# Tuning a minibinder against a ThiS family protein

A cysteine, followed by three glycines, marks the tail of this target, a ThiS family protein from Eubacteriales. The binding site runs from that tail across neighbouring strands and loops to a short helical stretch. Every structure and outcome below was computed rather than measured, so the rankings are predictions of binding.

Target sequence: MSKIFYYGALREITGRKEEVFDIHDVKGCLASIRVKYGRLAYKEARRSLITLNGISIVSLDNYRTKVKPEDEVRFLTVCGGG

Starting binder, 91 residues: DKNAYNLYFPAIKDKKGNVYITVGIQRKKTGRVRFLELDVLAAENSRREILRRIREYIREVRRIVSKIVSRRKAERFIRSMERTVRRILRQ

A model of the two together, with the target as the first chain:
């Protein structure tokens, strides 16, 4: 199972700093979030900076990025940036 | 002069008054992200202490960011973060 970390608005929406899911790719992670927390959480997660083990999935395979057991997926919801 | 970075700062105050701020520093070429986190629990900190910890955190973020982006970009980022923090603390 893989660790999921929530930041910003997602932390409030889920009520958690972290949890574990049995997932195999980022798309599966997003699907698990939608099932557990609903459409608002899913939309917020999709708009987030998503990292796998500290690397942005944009630099990998985006939503098709594979996730292994013990991998760490982080969702940083954007409040600002440049 | 420097490689471009993306900067992020999700910040929230929950219903219990806990303040969570996370700065993400992403190097565009590699996608590698450095995380700088602040968690301040309302049960353990007065409002004055929360403000002090936030000011110290922003000072450290400014120090780090100023070394990796232009002064102008760093100033804009810090100013935006300060505005957001003031907004969530008013809630």

In the starting model, the binder's first strand laid Y8, F9 and P10 against target residues Y7, L49, L76, V78 and C79. Its third strand formed backbone hydrogen bonds from G31 and V33 to the target's S56 and G54. Binder Y20 and D39 met the target's R11 and K17. Each trial mutated the incumbent, the best binder so far, which was replaced only when a variant ranked better.

## Trial 1: N3S

N3S ranked about level with the starting design, which remained the incumbent. Position 3 lies in a binder loop, and neither asparagine nor serine held a lasting contact with the target. Exchanging small polar residues there appeared to matter little.

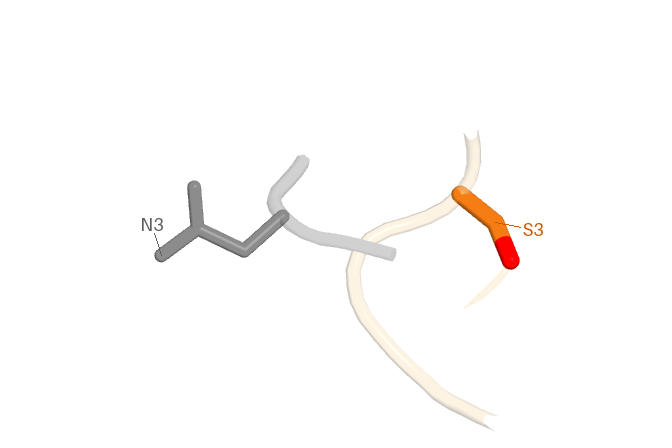
N3S, with the old binder laid onto the new pose and no target residue near enough to draw; close-ups show old side chains in gray, new ones in orange and target residues in blue. Throughout, dashed lines are the polar contacts of just the one model drawn; the description keeps to bonds found in a majority of the models.

## Trial 2: R34L

R34L ranked worse. Neither residue at this third-strand position engaged the target consistently, and the only new contact was elsewhere, between binder K73 and target G82. The contacts do not explain the decline, though replacing a charged residue with a hydrophobic one may have affected the binder's own sheet.

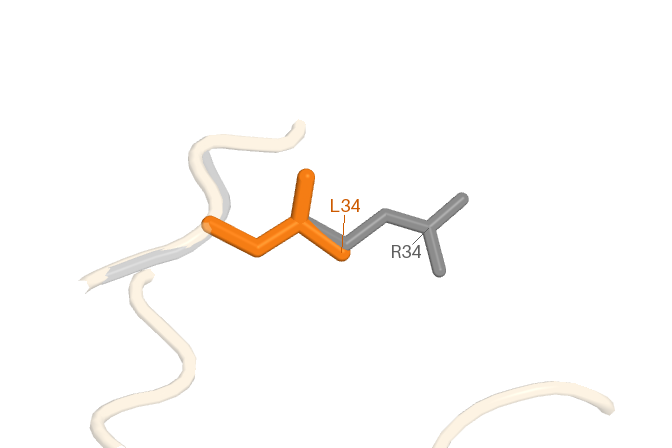
R34L, with no target residue close enough to be drawn.

## Trial 3: Y20E

With Y20E, the design ranked worse. In the binder's second strand, tyrosine had rested against the target's R11 and K17. Glutamate kept touching R11 and formed a salt bridge with it, but no longer reached K17. Binder D39 lost its own bridge to R11, and binder E37 lost its hydrogen bond and packing with target Y7.

The new acid may simply have competed with D39 for the arginine, while giving up a broad ring that suited both long basic side chains.

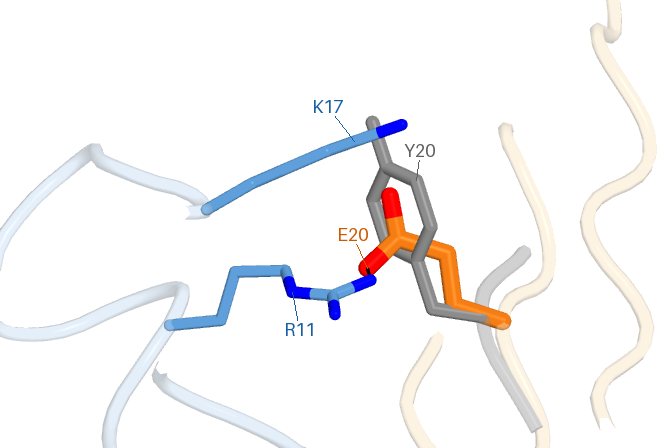
Y20E beside target R11 and K17.

## Trial 4: R32Y and V33T

Together, R32Y and V33T ranked far worse. In the binder's third strand, R32 had leaned on target I55, while V33 sat against target T51 and hydrogen-bonded through its backbone to target G54. The variant could not be placed reliably on the target. Threonine resembles valine in shape but brings a hydroxyl to a nonpolar contact, which may have hurt, although the tyrosine could also be responsible.

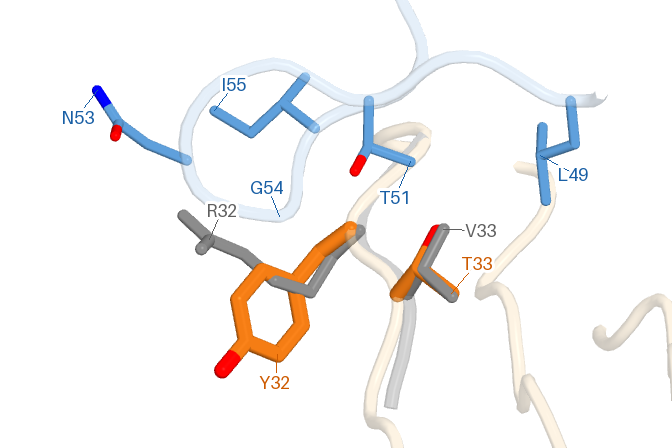
R32Y and V33T with target L49, T51, N53, G54 and I55.

## Trial 5: K13Y and K15R

The pair K13Y and K15R ranked far worse. Binder K13, in the first strand, had made no persistent target contact, and K15, in a loop, had only grazed target E12. Even so, the predicted binding arrangement became uncertain. Such sparse contacts cannot account for so large a drop.

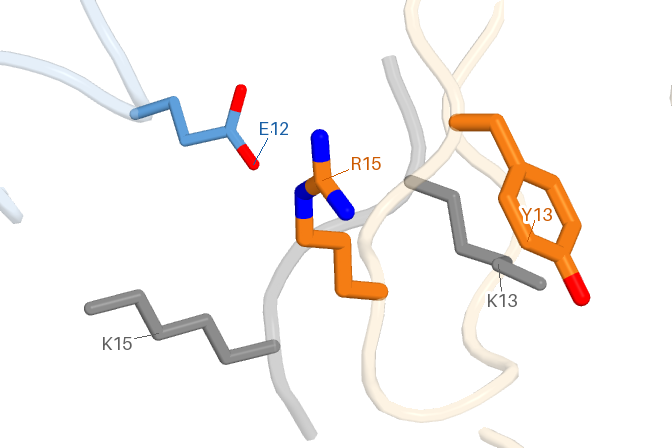
K13Y and K15R near target E12.

## Trial 6: A11K and V33K

Combining A11K with V33K gave a design that ranked far worse, with no dependable model of the complex. Binder A11, in the first strand, had brushed target C79, and V33 had lain against target T51 beside the backbone pairing. Both mutations put a long, charged side chain where a compact nonpolar one had been, so either could have disturbed the fit.

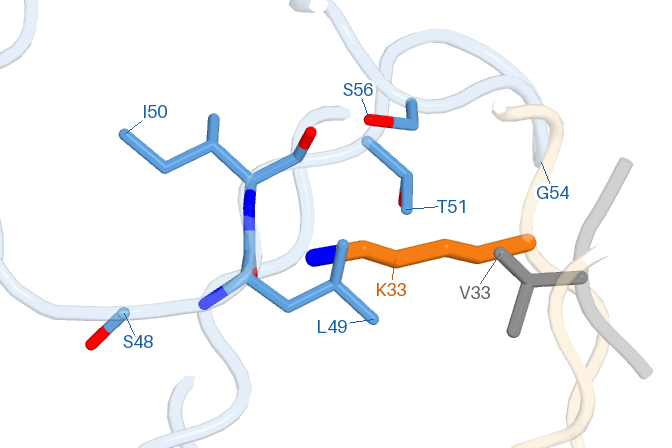
V33K, with the variant laid onto the earlier pose, among target residues including L49, T51, G54 and S56.

## Trial 7: Q26E and T30N

Q26E with T30N left the ranking essentially unchanged, and neither was kept. Glutamate in the binder's second strand preserved glutamine's hydrogen bond to target S56, as expected of a similarly sized acceptor facing a hydroxyl. In the adjoining loop, asparagine skimmed target I55 and S59 just as threonine had.

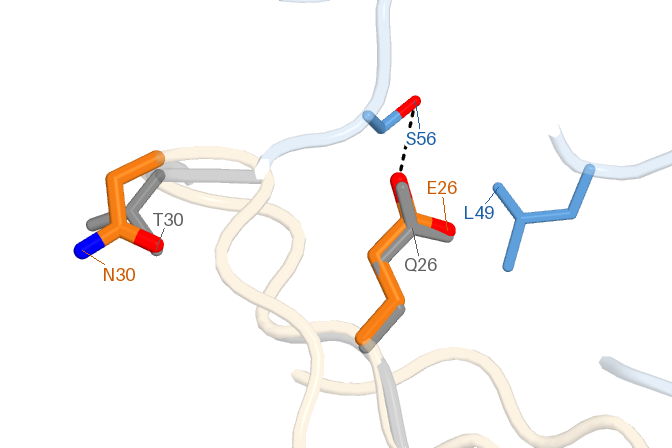
Q26E and T30N with target L49 and S56.

## Trial 8: Q26E and Y57F

Q26E with Y57F ranked better, and this variant became the incumbent. Binder E26 again hydrogen-bonded to target S56. Position 57, in the binder's first helix, had no regular target contact as either tyrosine or phenylalanine. Binder E37 lost its hydrogen bond and close packing with target Y7.

The contacts offer no clear reason for the gain. Removing the tyrosine hydroxyl might have helped the binder's fold, but neither mutation was tested alone, so the credit belongs to the pair.

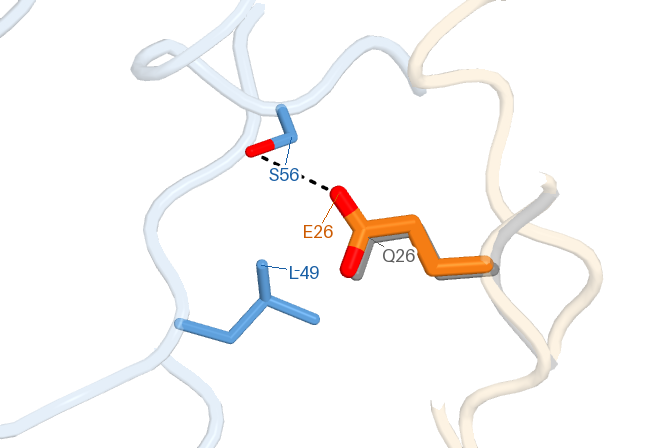
Q26E with target L49 and S56.

## Trial 9: G31N and E37Y

G31N plus E37Y ranked far worse than the new incumbent. Both lie in the binder's third strand, where G31 had shared a backbone hydrogen bond with target S56 and E37 now only just reached target Y7. No trustworthy placement emerged. Glycine allows close approach and unusual backbone angles, which asparagine may have compromised, but the bulky ring at 37 is another suspect.

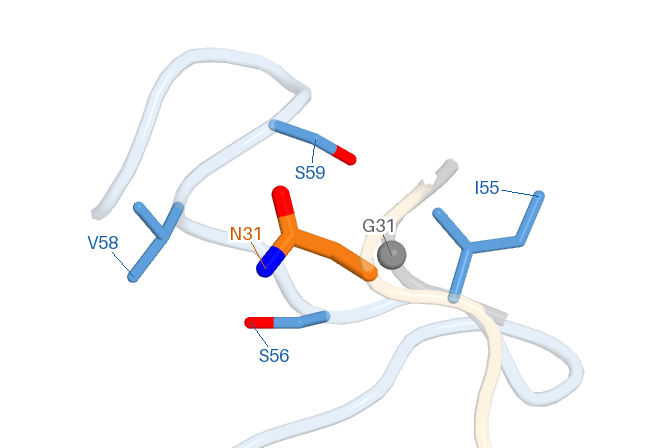
G31N with target I55, S56, V58 and S59.

## Trial 10: G31S and E37D

The variant carrying G31S and E37D ranked worse. Binder S31 retained the backbone bond to target S56 and added a hydrogen bond to target S59, while D37 stayed in marginal contact with target Y7. However, binder E26 lost its bond to S56. Even a small side chain at 31 may rearrange this polar corner, though the shorter acid at 37 could have contributed.

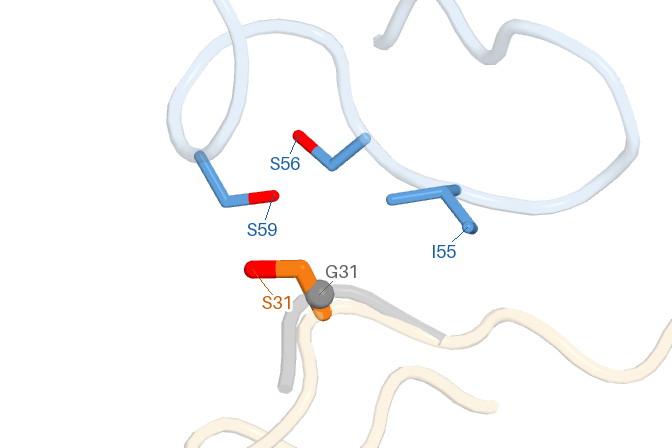
G31S with target I55, S56 and S59.

## Trial 11: G31Q and F35L

G31Q together with F35L also ranked worse. Binder Q31 kept the backbone pairing, lay against target S56, V58 and S59, and added hydrogen bonds to S56 and the backbone of S59. Once again, binder E26 let go of S56. Further along the third strand, F35 had covered target R74 and L76, whereas leucine reached only L76.

The added contacts did not translate into a better ranking. The displaced E26 bond and the smaller surface at 35 are both plausible costs.

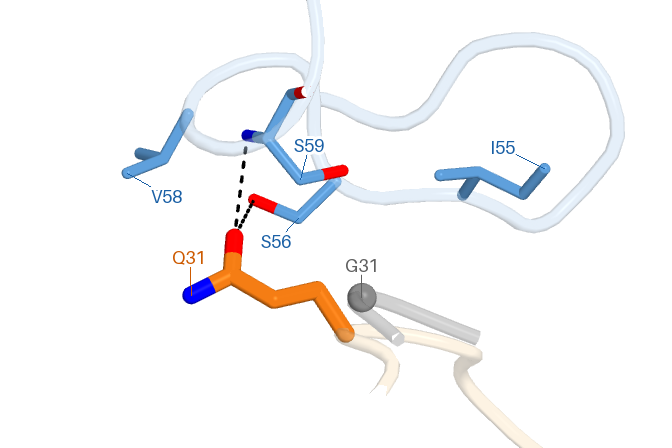
G31Q with target I55, S56, V58 and S59.

## Trial 12: E26R and R32A

E26R and R32A ranked worse in combination. Binder R26 still hydrogen-bonded to target S56 and also pressed against it. At binder position 32, alanine made the same faint contact with target G54 and I55 as the incumbent's arginine. Elsewhere, binder N6 gained packing and a hydrogen bond with the backbone of target G82. These contacts leave the decline unexplained, although alanine's weaker preference for strands may have played a part.

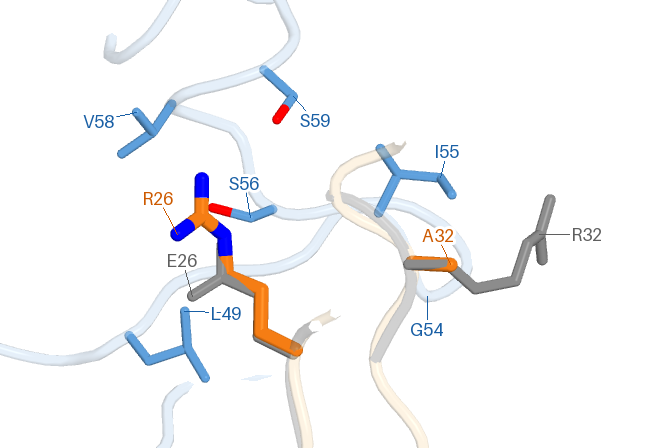
E26R and R32A with target residues including G54, I55, S56 and S59.

## Trial 13: V33E

On its own, V33E ranked far worse. In the incumbent, binder V33 nestled against target L49 and T51 while its backbone bonded to target G54. With glutamate, the prediction no longer settled on a credible complex.

This trial isolated position 33. Valine favors strands and presents a compact nonpolar surface, whereas a carboxylate is costly to shield from water. A need for nonpolar packing here would also fit the threonine and lysine variants.

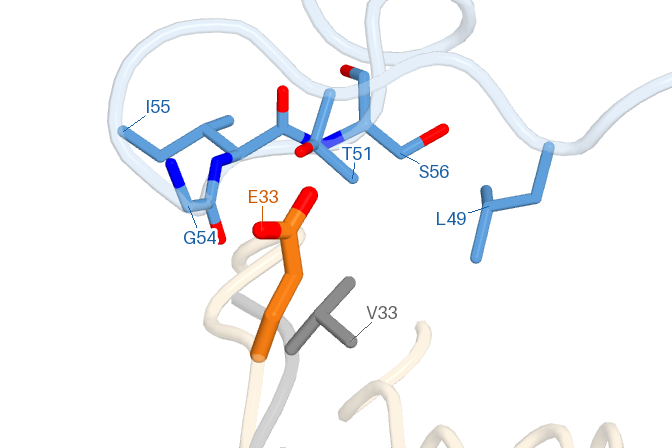
V33E, with the variant laid onto the earlier pose, beside target L49, T51, G54, I55 and S56.

## Trial 14: F35A

The single mutation F35A ranked far worse. The binder's phenylalanine had spanned target R74 and L76, and cutting it back to a methyl group left the docking uncertain. The ring probably supplies an important surface against the leucine and the arginine's long side chain. That reading agrees with the milder decline of the F35L variant, which still reached L76.

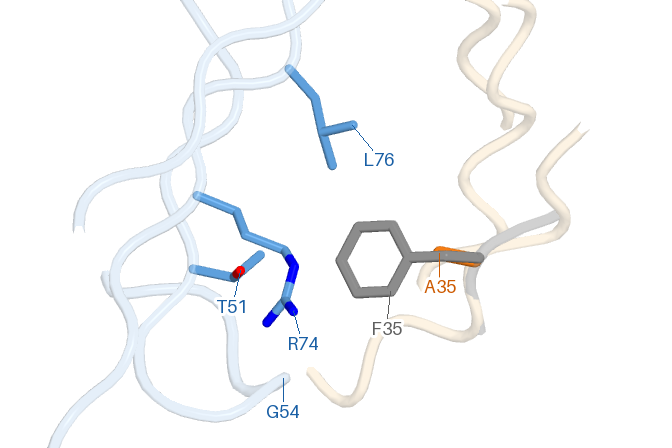
F35A with target T51, G54, R74 and L76.

## Trial 15: A11G and R32H

When A11G was paired with R32H, the design ranked far worse and lacked a convincing bound arrangement. In the incumbent, binder A11 had lightly touched target G8, and R32 had done the same to target G54 and I55. These slight contacts explain little. Either mutation might have unsettled the strand that carried it.

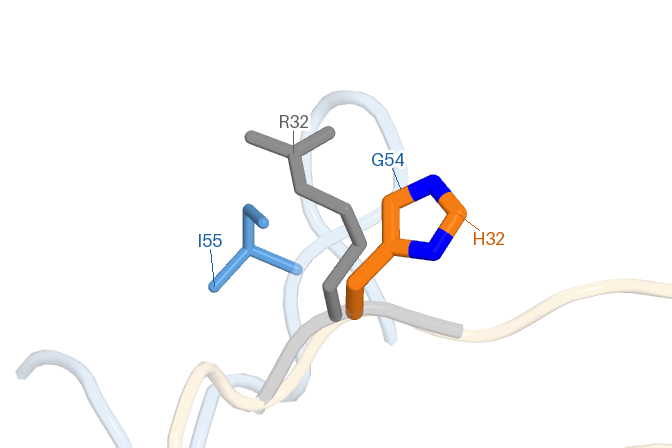
R32H with target G54 and I55.

## Trial 16: G31K and R32V

G31K alongside R32V ranked far worse. These neighbours sit where the binder's third strand meets target G54, I55 and S56, and the variant found no reliable position on the target. Lysine may have crowded the backbone bond between binder position 31 and S56. Every variant replacing G31 or R32 ranked worse, but each carried another mutation, so neither position's role was isolated.

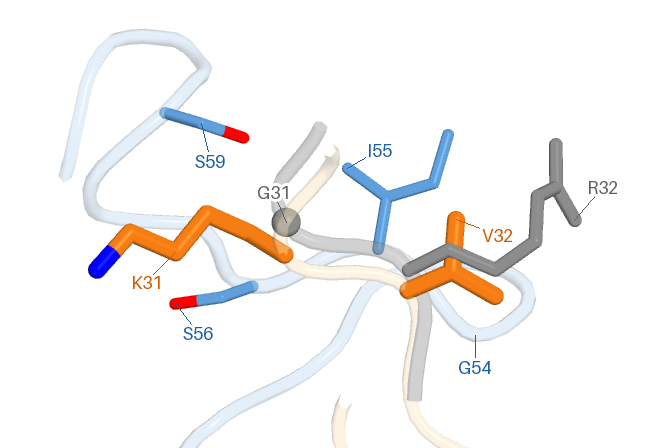
G31K and R32V with target G54, I55, S56 and S59.

## Trial 17: F35W and R87K

With F35W and R87K, the binder ranked far worse, and its placement was unresolved. Binder R87, in the second helix, had no sustained target contact, whereas F35 had lain over target R74 and L76. The larger indole is therefore the likelier cause, though this remains an inference. Taken with the alanine and leucine variants, it suggests a space closely matched to phenylalanine.

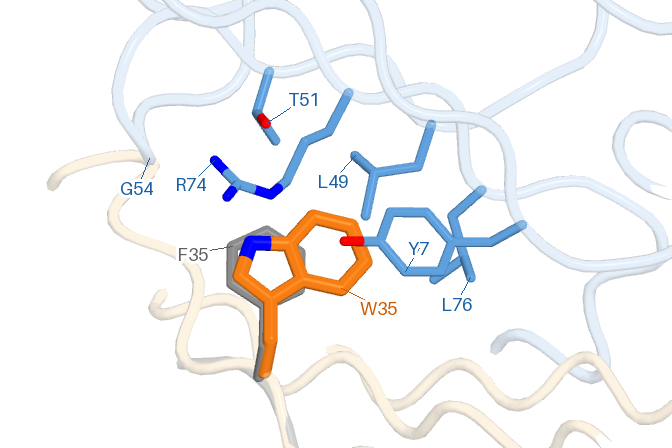
F35W among target Y7, L49, T51, G54, R74 and L76.

## Trial 18: K13M and E37G

K13M combined with E37G ranked far worse. Binder K13 had been at the edge of contact with target E12, as had binder E37 with target Y7. Neither replacement maintained those contacts, and binder I12 also came away from E12. Losing lysine's attraction to the target's glutamate may have mattered, as may placing a flexible glycine in the third strand.

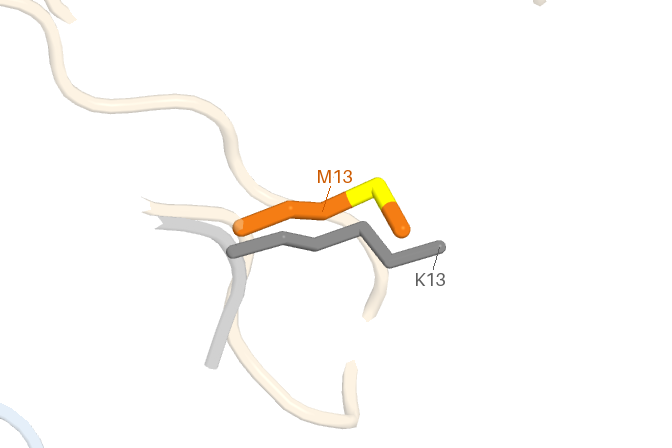
K13M, with no target residue close enough to be drawn.

## Trial 19: P10G

P10G ranked far better and became the incumbent. Proline in the binder's first strand had sat against target Y7 and L76, while glycine only grazed target L76, T77 and C79. The gains came next door: binder F9 formed backbone hydrogen bonds with target C79 and G80, and binder Y8 settled against target V78. Binder V33 lost contact with target L49.

Proline restricts the backbone and has no amide hydrogen to donate. Removing it probably let the strand pair with the target's tail, a benefit that apparently outweighed the lost packing.

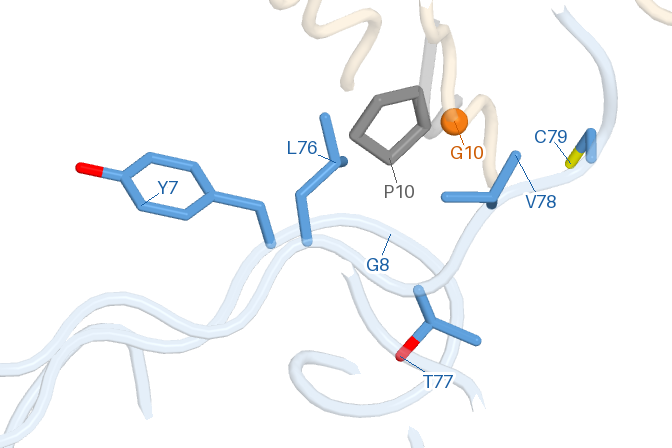
P10G with target Y7, G8, L76, T77, V78 and C79.

## The resulting design

The best design overall carried P10G, Q26E and Y57F. It ranked far better than the start, and its interface was predicted with confidence.

Final binder: DKNAYNLYFGAIKDKKGNVYITVGIERKKTGRVRFLELDVLAAENSRREILRRIREFIREVRRIVSKIVSRRKAERFIRSMERTVRRILRQ

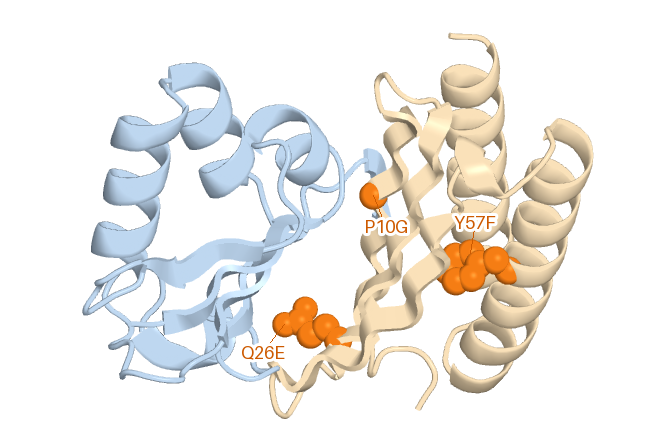
The final complex, with the target in pale blue, the binder in pale orange and side chains that differ from the start as orange spheres.

## What this target wants

The predictions favor backbone pairing along two stretches of the target. At the tail, binder F9 bonded to target C79 and G80, and binder L7 to target G82, with glycine preferred over proline at binder position 10. Binder K73, F77 and T84 also covered the tail, although they were never mutated. At the other stretch, binder G31 and V33 paired with target S56 and G54, supported by a hydrogen bond from binder E26 to S56.

Between these stretches, the models favor well-fitted nonpolar side chains: valine at binder position 33 against target T51, and phenylalanine at 35 against target T51, R74 and L76. The untested binder Y8 added packing against target L49 and V78. At the target's R11 and K17, the preferred arrangement was the binder's aromatic Y20 beside its acidic D39.

The predictions argue against a charge at binder position 33, a much smaller residue at 35 and an acid at 20. Less certainly, because the mutations came in pairs, they discourage a larger ring at 35, any side chain at 31, and changes at 11, 13, 32 and 37, even where direct contact looked slight.